The target was a putative transcriptional regulator from bacteria, with the sequence: MNIEKIRKRYIPMSETMFYILFSLQEERHGYAIMQYVRKLTKERIILGAGTIYQSLGKLESDGLIIHVKEIDRKKIYAITDTGEQILLEEAQRIKEIYHIVEGLL

The starting antibody Fv (heavy-chain residues prefixed H:, light-chain residues L:, target residues unprefixed, each chain numbered sequentially) was: VH: EVQLVESGGGLVQPGGSLRLSCATSGYLPSNRYIHWVRQAPGKGLEWVASIYPYNSGTNYNQRFKGRFTISLDKSKRTAYLQMNSLRAEDTAVYYCASTGFSIFGYWGQGTLVTVSS VL: DIQMTQSPSSLSASVGDRVTITCRASQSVLYGRVNWLHWYQQKPGKAPKVLISYASNLQSGVPSRFSGSGSGTDFTLTISSLQPEDFATYYCQHSIGYPWTFGQGTKVEIK

A model of the two together, with the target as the first chain:
Amino acid sequence: MNIEKIRKRYIPMSETMFYILFSLQEERHGYAIMQYVRKLTKERIILGAGTIYQSLGKLESDGLIIHVKEIDRKKIYAITDTGEQILLEEAQRIKEIYHIVEGLL
Amino acid sequence: EVQLVESGGGLVQPGGSLRLSCATSGYLPSNRYIHWVRQAPGKGLEWVASIYPYNSGTNYNQRFKGRFTISLDKSKRTAYLQMNSLRAEDTAVYYCASTGFSIFGYWGQGTLVTVSS
Amino acid sequence: DIQMTQSPSSLSASVGDRVTITCRASQSVLYGRVNWLHWYQQKPGKAPKVLISYASNLQSGVPSRFSGSGSGTDFTLTISSLQPEDFATYYCQHSIGYPWTFGQGTKVEIK
Repeated sequence: MNIEKIRKRYIPMSETMFYILFSLQEERHGYAIMQYVRKLTKERIILGAGTIYQSLGKLESDGLIIHVKEIDRKKIYAITDTGEQILLEEAQRIKEIYHIVEGLL
Repeated sequence: EVQLVESGGGLVQPGGSLRLSCATSGYLPSNRYIHWVRQAPGKGLEWVASIYPYNSGTNYNQRFKGRFTISLDKSKRTAYLQMNSLRAEDTAVYYCASTGFSIFGYWGQGTLVTVSS
Repeated sequence: DIQMTQSPSSLSASVGDRVTITCRASQSVLYGRVNWLHWYQQKPGKAPKVLISYASNLQSGVPSRFSGSGSGTDFTLTISSLQPEDFATYYCQHSIGYPWTFGQGTKVEIK
């Protein structure tokens, strides 16, 4: 897929999609993603199985993640080059926003 | 947690061939590139090639096109650099390195290749 | 191909000195709001070690006296107070697209 199409589709990224993609910088299956995001966000984001499978399907279809292997019938996913690029670009956008609003806090 | 160990360096005559090995220990994720980077004595770093374990996709520095081939044996967790038609200018320490797409975060100790008569 | 030119090629400095090293790319390495530029330290007989990623992000375990700045084509690595363990060769490297290239290196020596 064209990188410009991917940028348009994913930037700005929903917070849910951001944390799913962020968690896949390491290999994880769907339940492990849920647990990791829950811990990382201190319970603010608790993902349901349906949301995770829908998000994984979209990310895989658009080439941001890959199915790297299957262990005990659990699909293991990891971020791709394209996924990491989009994640970093979104992170930079968030960093710019943070610096703009820093004085309000 | 990923450790990289190069081997197979040594003295070789011009026109000769040599195969370098990069053994990985620990877990080797399919989404982490393996690269070869070389450094001639007293000189800077030069990227040579990469391989993507997921699909065995390769990238080459055009300076080495046709002479060097990167490959991967997944069962042995070992990447290789096959070097053919070697020249004196290929004398260098050859490092293998692993990236999460952009940053050379893990490096081996390097293996010396000397090409001379 | 993108050429990376470092300046100076070498320098001598005393412990405690502020040291700056510049890196200039022949084409911009800014893409998608990200500077695809990294800094490495290499000590004699050792493999390089990443110090700074994406122009300004200090890597874990790297002392805070190291910092990176710049955008587009012009980048700077700064050591605010040089220590004996900092004498080494420093490289910039871009990863915006293949082939990835390194600067020629900057050797930092103790006076």

All structures and outcomes here were predicted by computation, and none was measured.

The first variant, H:S30→R, had far lower predicted affinity than the starting design. The serine in CDR-H1 had only grazed E27 and V68, yet with arginine there the model found no reliable binding arrangement. The site may have had too little room for a long side chain, despite the acidic neighbor. The starting sequence remained the working design.

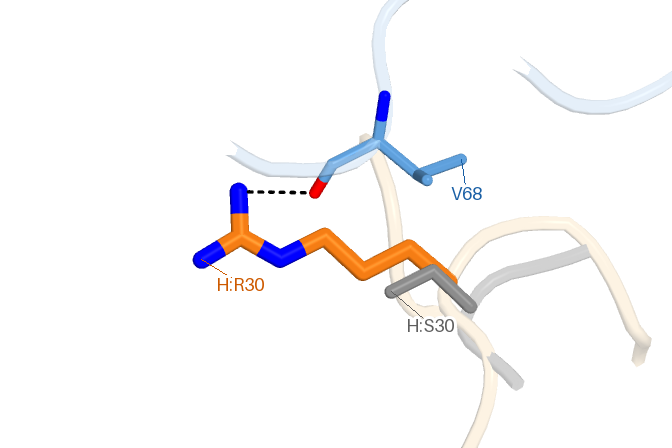
H:S30→R is shown near V68, with the old side chain in gray, the new one in orange and target residues in blue. Only one of the repeated predictions is pictured each time, with dashes for its possible hydrogen bonds; some don't hold up in repeat predictions, and the text doesn't count them.

L:G32→P was predicted to impair binding severely. This CDR-L1 glycine had made slight contact with R7 and E89, and the proline variant could not be placed on the target with confidence. Glycine allows backbone angles that proline forbids, so the substitution may have distorted the loop.

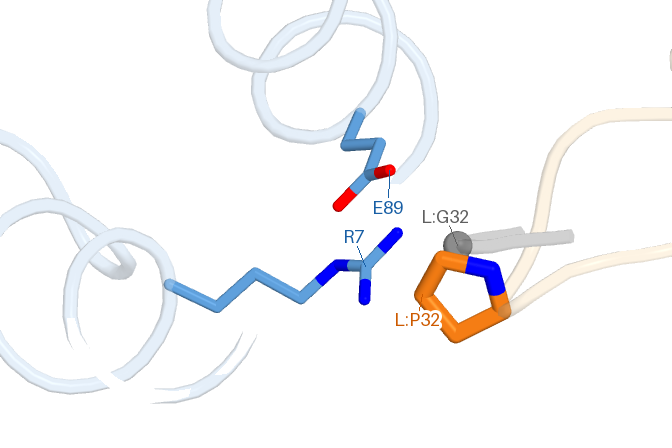
L:G32→P is shown with target residues R7 and E89.

The double substitution H:Y54→D + H:F101→L made the antibody much less likely to bind, by the model. H:Y54 in CDR-H2 had rested on the strand residues I66 and V68, while H:F101 in CDR-H3 had lain against the helical E84. No dependable complex emerged without the two rings. Aspartate is a poor partner for nonpolar side chains, but the effects of the two substitutions could not be separated here.

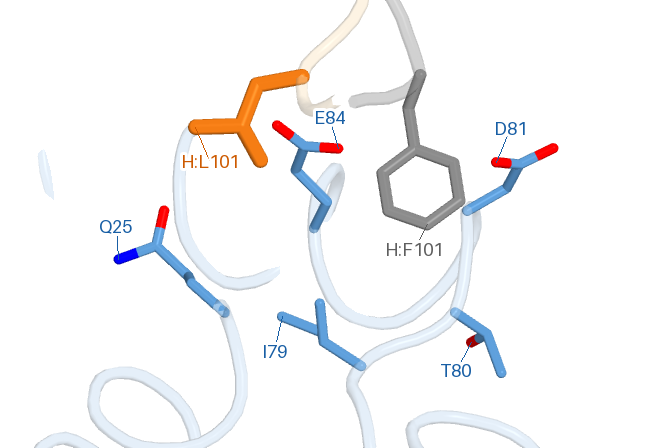
H:F101→L is overlaid on the earlier design's pose, beside Q25, I79, T80, D81 and E84.

H:Y27→D was predicted to be tolerated, with affinity about unchanged. The CDR-H1 tyrosine had hydrogen-bonded to E27 and leaned against it, whereas aspartate made no lasting contact with the target. Those interactions therefore seemed dispensable, although the working design kept its tyrosine.

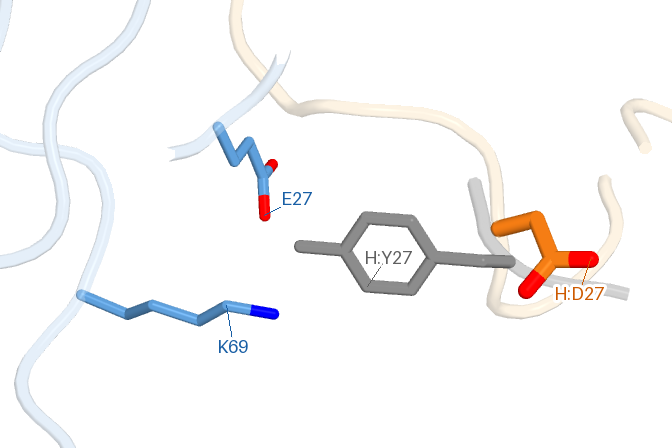
H:Y27→D is shown with target residues E27 and K69.

At the same position, H:Y27→L was expected to reduce affinity sharply. Leucine could not supply the tyrosine's hydrogen bond to E27, and the binding geometry became uncertain. Since aspartate had given up that bond without penalty, the contacts did not explain the difference.

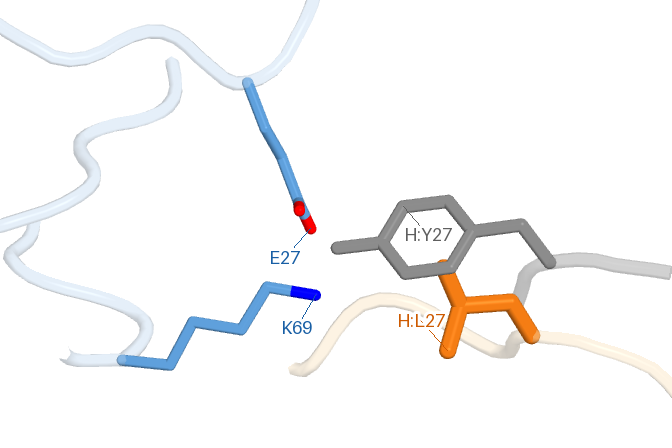
H:Y27→L is shown with target residues E27 and K69.

L:V34→R was predicted to be highly damaging. The CDR-L1 valine had nestled against L88 and E89 on a target helix, and the arginine variant yielded no trustworthy arrangement. Although arginine can pair with glutamate, a compact nonpolar group probably suited the surface beside L88 better.

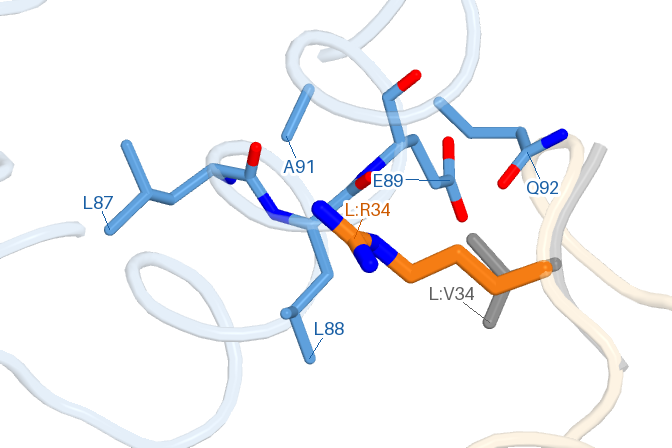
L:V34→R is overlaid on the earlier design's pose, near L87, L88, E89, A91 and Q92.

With H:Y54→N, predicted affinity was far lower. A small polar amide replaced the ring that had covered I66 and V68, and the model no longer settled on a complex. This single substitution suggested that the nonpolar patch on the target's strand needed a broad hydrophobic partner.

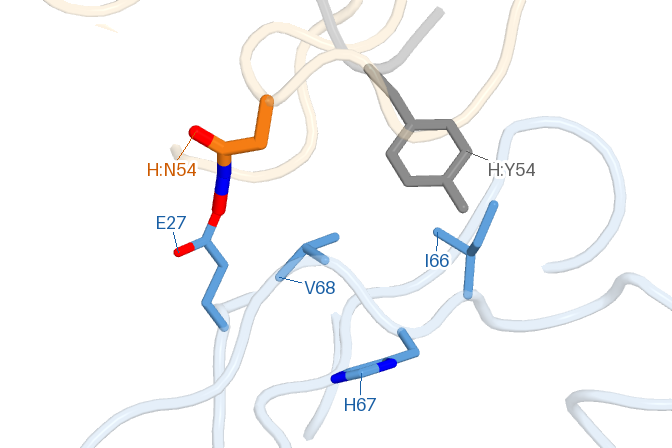
H:Y54→N is shown with target residues E27, I66, H67 and V68.

L:Y31→N was predicted to improve binding greatly. The CDR-L1 tyrosine had hydrogen-bonded to E4 and R7 and pressed against R7; asparagine kept only a hydrogen bond to R7. Elsewhere, H:F101 gained packing against L87 and L88. The shorter side chain may have let the antibody settle so that this phenylalanine reached the leucines, a useful exchange for the local contacts surrendered. This variant became the working design.

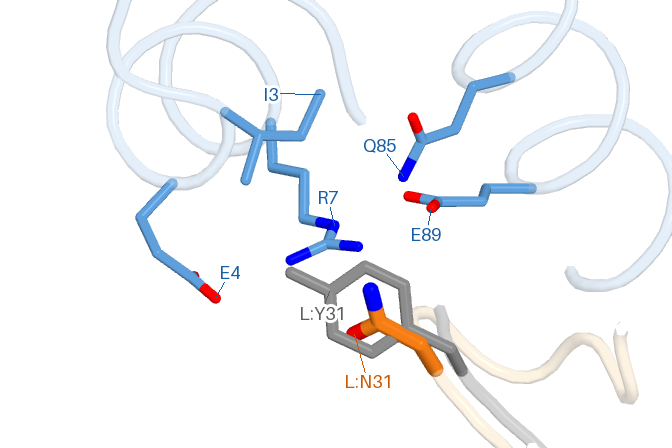
L:Y31→N is shown with target residues I3, E4, R7, Q85 and E89.

L:W36→Y left predicted affinity about level with that of the new working design. The framework tryptophan had packed against Q85 and L88, while tyrosine only brushed Q85 and E89. L:R33 also lost its packing against R93. The larger ring appeared unnecessary, but with no clear gain the substitution was not kept.

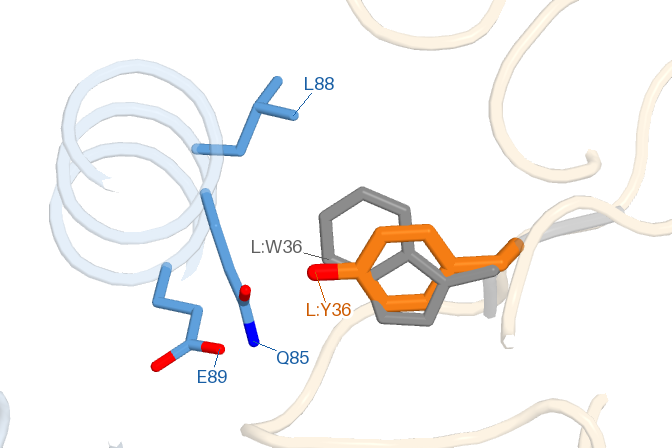
L:W36→Y is shown with target residues Q85, L88 and E89.

By the model, the L:G32→L variant was much less likely to bind. Glycine had sat at the edge of contact with R7 and E89, and leucine left the antibody without a convincing placement. Together with the proline result, this suggested that the loop needed either glycine's backbone freedom or its lack of bulk.

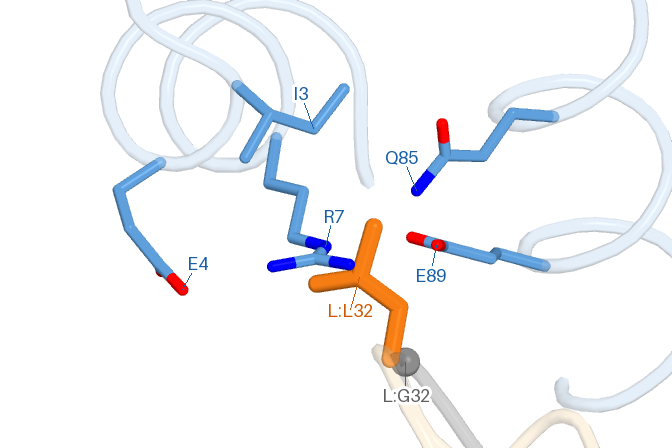
L:G32→L is overlaid on the earlier design's pose, with I3, E4, R7, Q85 and E89.

H:S30→N was expected to reduce affinity. Asparagine formed a hydrogen bond to the backbone of V68, where serine had only skimmed V68 and E27. A new hydrogen bond need not repay the cost of displacing water and fitting a larger group. As with arginine, the result was consistent with a preference for a small residue here.

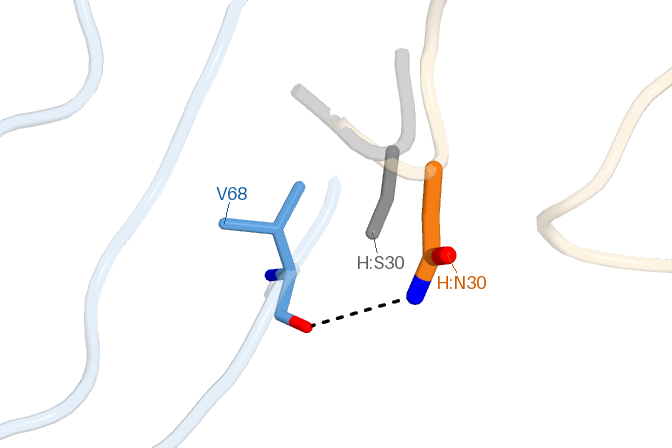
H:S30→N is shown beside target residue V68.

H:P29→S + L:W36→Y was predicted to impair binding. Serine in CDR-H1 gained a hydrogen bond to E27, which proline had scarcely reached, while the tyrosine kept tryptophan's packing against Q85 but not L88. Because L:W36→Y alone had been neutral in this same background, the loss pointed to H:P29→S or to the combination. Proline may have helped hold the loop in shape, and the working design retained it.

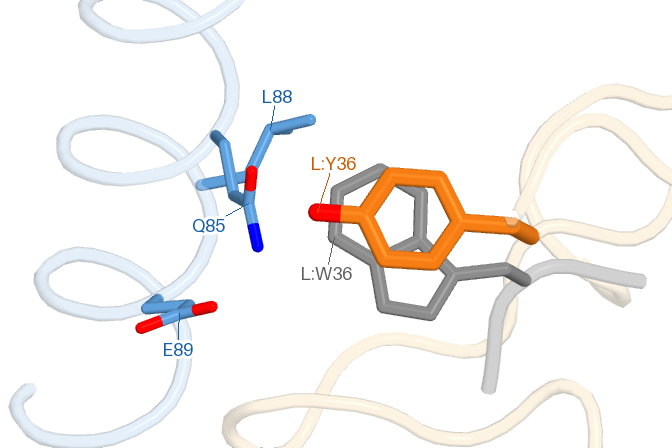
The L:W36→Y substitution of this pair is shown with Q85, L88 and E89.

H:P53→L + H:G100→I gave higher predicted affinity. Neither new side chain, in CDR-H2 and CDR-H3 respectively, touched the target consistently; beforehand, only the glycine had made faint contact, with E84. Meanwhile H:Y27 exchanged its packing and side-chain hydrogen bond with E27 for a bond to that residue's backbone. The contacts offered no clear explanation, though altered loop shape was a possibility, and neither substitution could be credited alone. Both entered the working design.

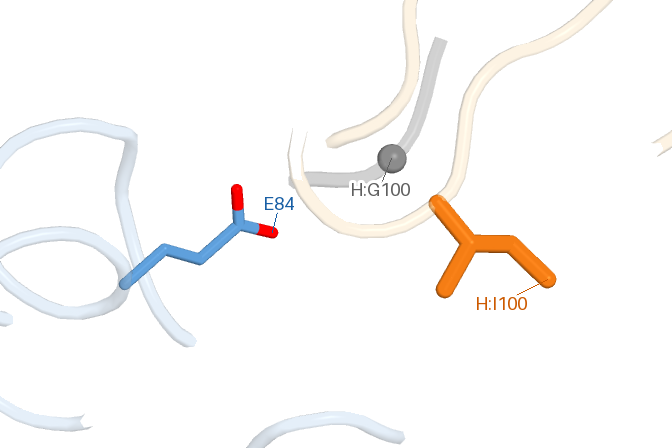
The H:G100→I substitution of this pair is shown beside E84.

The combination H:Y27→R + H:R32→N was predicted to be damaging. The original CDR-H1 residues had hydrogen-bonded to the backbones of E27 and Q25, respectively. Neither replacement held a steady contact, and H:F101 lost its packing against L87. The earlier tolerance of aspartate at H:Y27 hinted that losing H:R32 mattered, but that substitution was never tested alone.

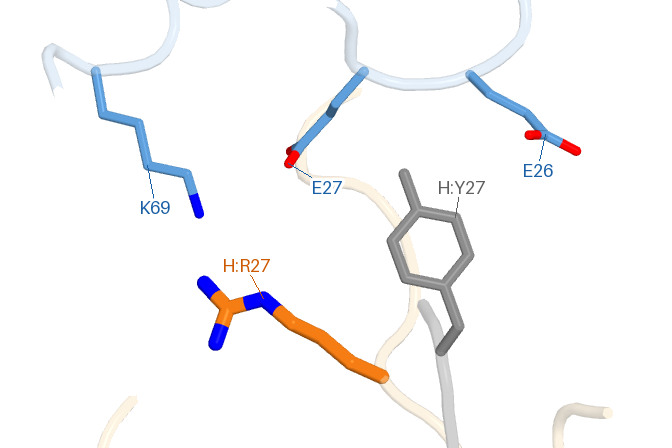
The H:Y27→R substitution of this pair is shown with E26, E27 and K69.

L:W36→L made little difference to predicted affinity. Leucine only glanced against Q85, giving up tryptophan's packing on Q85 and L88. However, L:N31 now lay against Q85 and hydrogen-bonded to it through its own backbone, which may have compensated. The working design was unchanged.

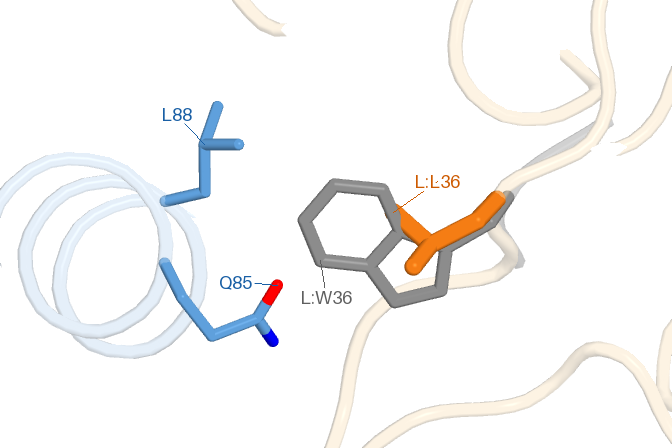
L:W36→L is shown with target residues Q85 and L88.

L:W36→Y, now tested alongside H:L53 and H:I100, was expected to enhance affinity. Tyrosine again replaced packing against Q85 and L88 with marginal contact to Q85 and E89, and L:R33 ceased to pack against Q92. These losses did not account for the gain. The same substitution had been neutral earlier, so its value apparently depended on the surrounding sequence. It was carried into the working design.

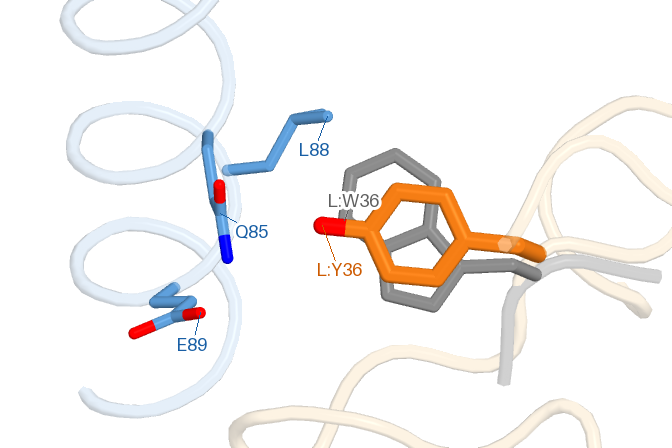
L:W36→Y is shown beside target residues Q85, L88 and E89.

H:Y54→F was predicted to be tolerated, with no appreciable change in affinity. In the working design, tyrosine packed against I66 and hydrogen-bonded to the backbone of H67. Phenylalanine lacked that bond but covered both I66 and V68. Set against the asparagine and aspartate variants, this implied that the ring mattered more than its hydroxyl. Tyrosine was retained.

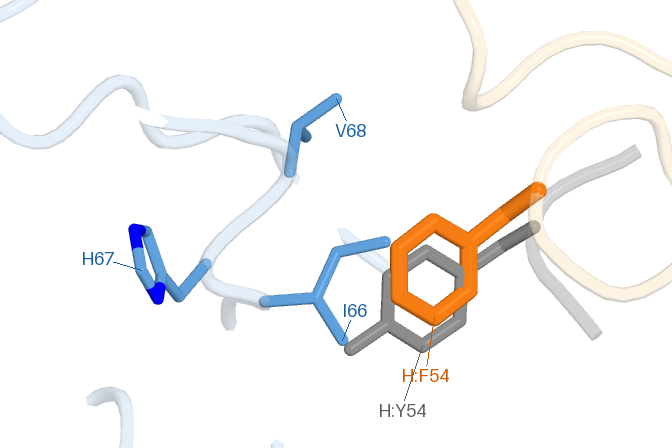
H:Y54→F is shown with target residues I66, H67 and V68.

The best design overall carried H:P53→L + H:G100→I + L:Y31→N + L:W36→Y. Its interface was modelled with confidence, and its predicted affinity was far higher than that of the starting antibody. Its sequence was: VH: EVQLVESGGGLVQPGGSLRLSCATSGYLPSNRYIHWVRQAPGKGLEWVASIYLYNSGTNYNQRFKGRFTISLDKSKRTAYLQMNSLRAEDTAVYYCASTIFSIFGYWGQGTLVTVSS VL: DIQMTQSPSSLSASVGDRVTITCRASQSVLNGRVNYLHWYQQKPGKAPKVLISYASNLQSGVPSRFSGSGSGTDFTLTISSLQPEDFATYYCQHSIGYPWTFGQGTKVEIK

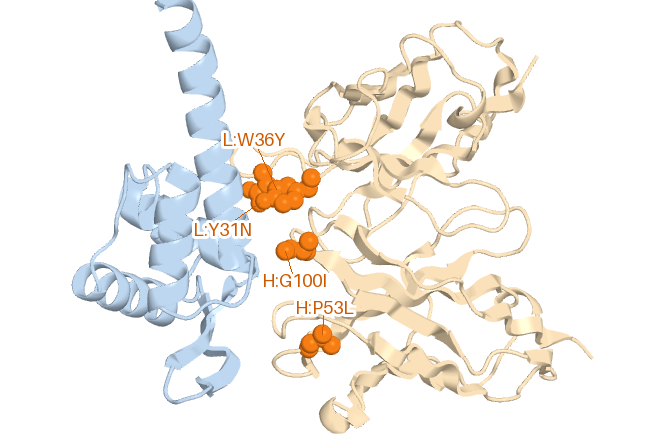
The whole final complex is shown with the target in pale blue, the antibody in pale orange and the side chains that differ from the start as orange spheres.

Taken together, the predictions favored a binder that covered two nonpolar patches on this target. The strand at I66 and V68 called for an aromatic ring at H:54, either tyrosine or phenylalanine. On the helix, H:F101 lay against E84, L87 and L88 and also reached Q25, while the compact L:V34 and the aromatic L:Y54 joined it around L88.

Polar contacts surrounded these patches in the final model. The short amide of L:N31 hydrogen-bonded to R7, H:Y33 to D81, and H:N31 to the backbone of I79. H:Y27 bonded to E26 and the backbone of E27. Arginines met the acidic surface, with L:R33 forming a salt bridge to E96 and H:R32 forming one to E26 while bonding to the backbone of Q25. H:N31, H:Y33, L:R33 and L:Y54 were never varied, so their roles rested on the modelled contacts alone.

The predictions also favored keeping glycine at L:32, a small serine at H:30 and probably proline at H:29, along with the pair H:L53 and H:I100 and, in their presence, tyrosine at L:36. They disfavored small polar residues at H:54, arginine at L:34, leucine at H:27 and the bulky tyrosine at L:31. An added hydrogen bond was no guarantee of higher predicted affinity, and some of the residues that touched the target least were among the least tolerant of change.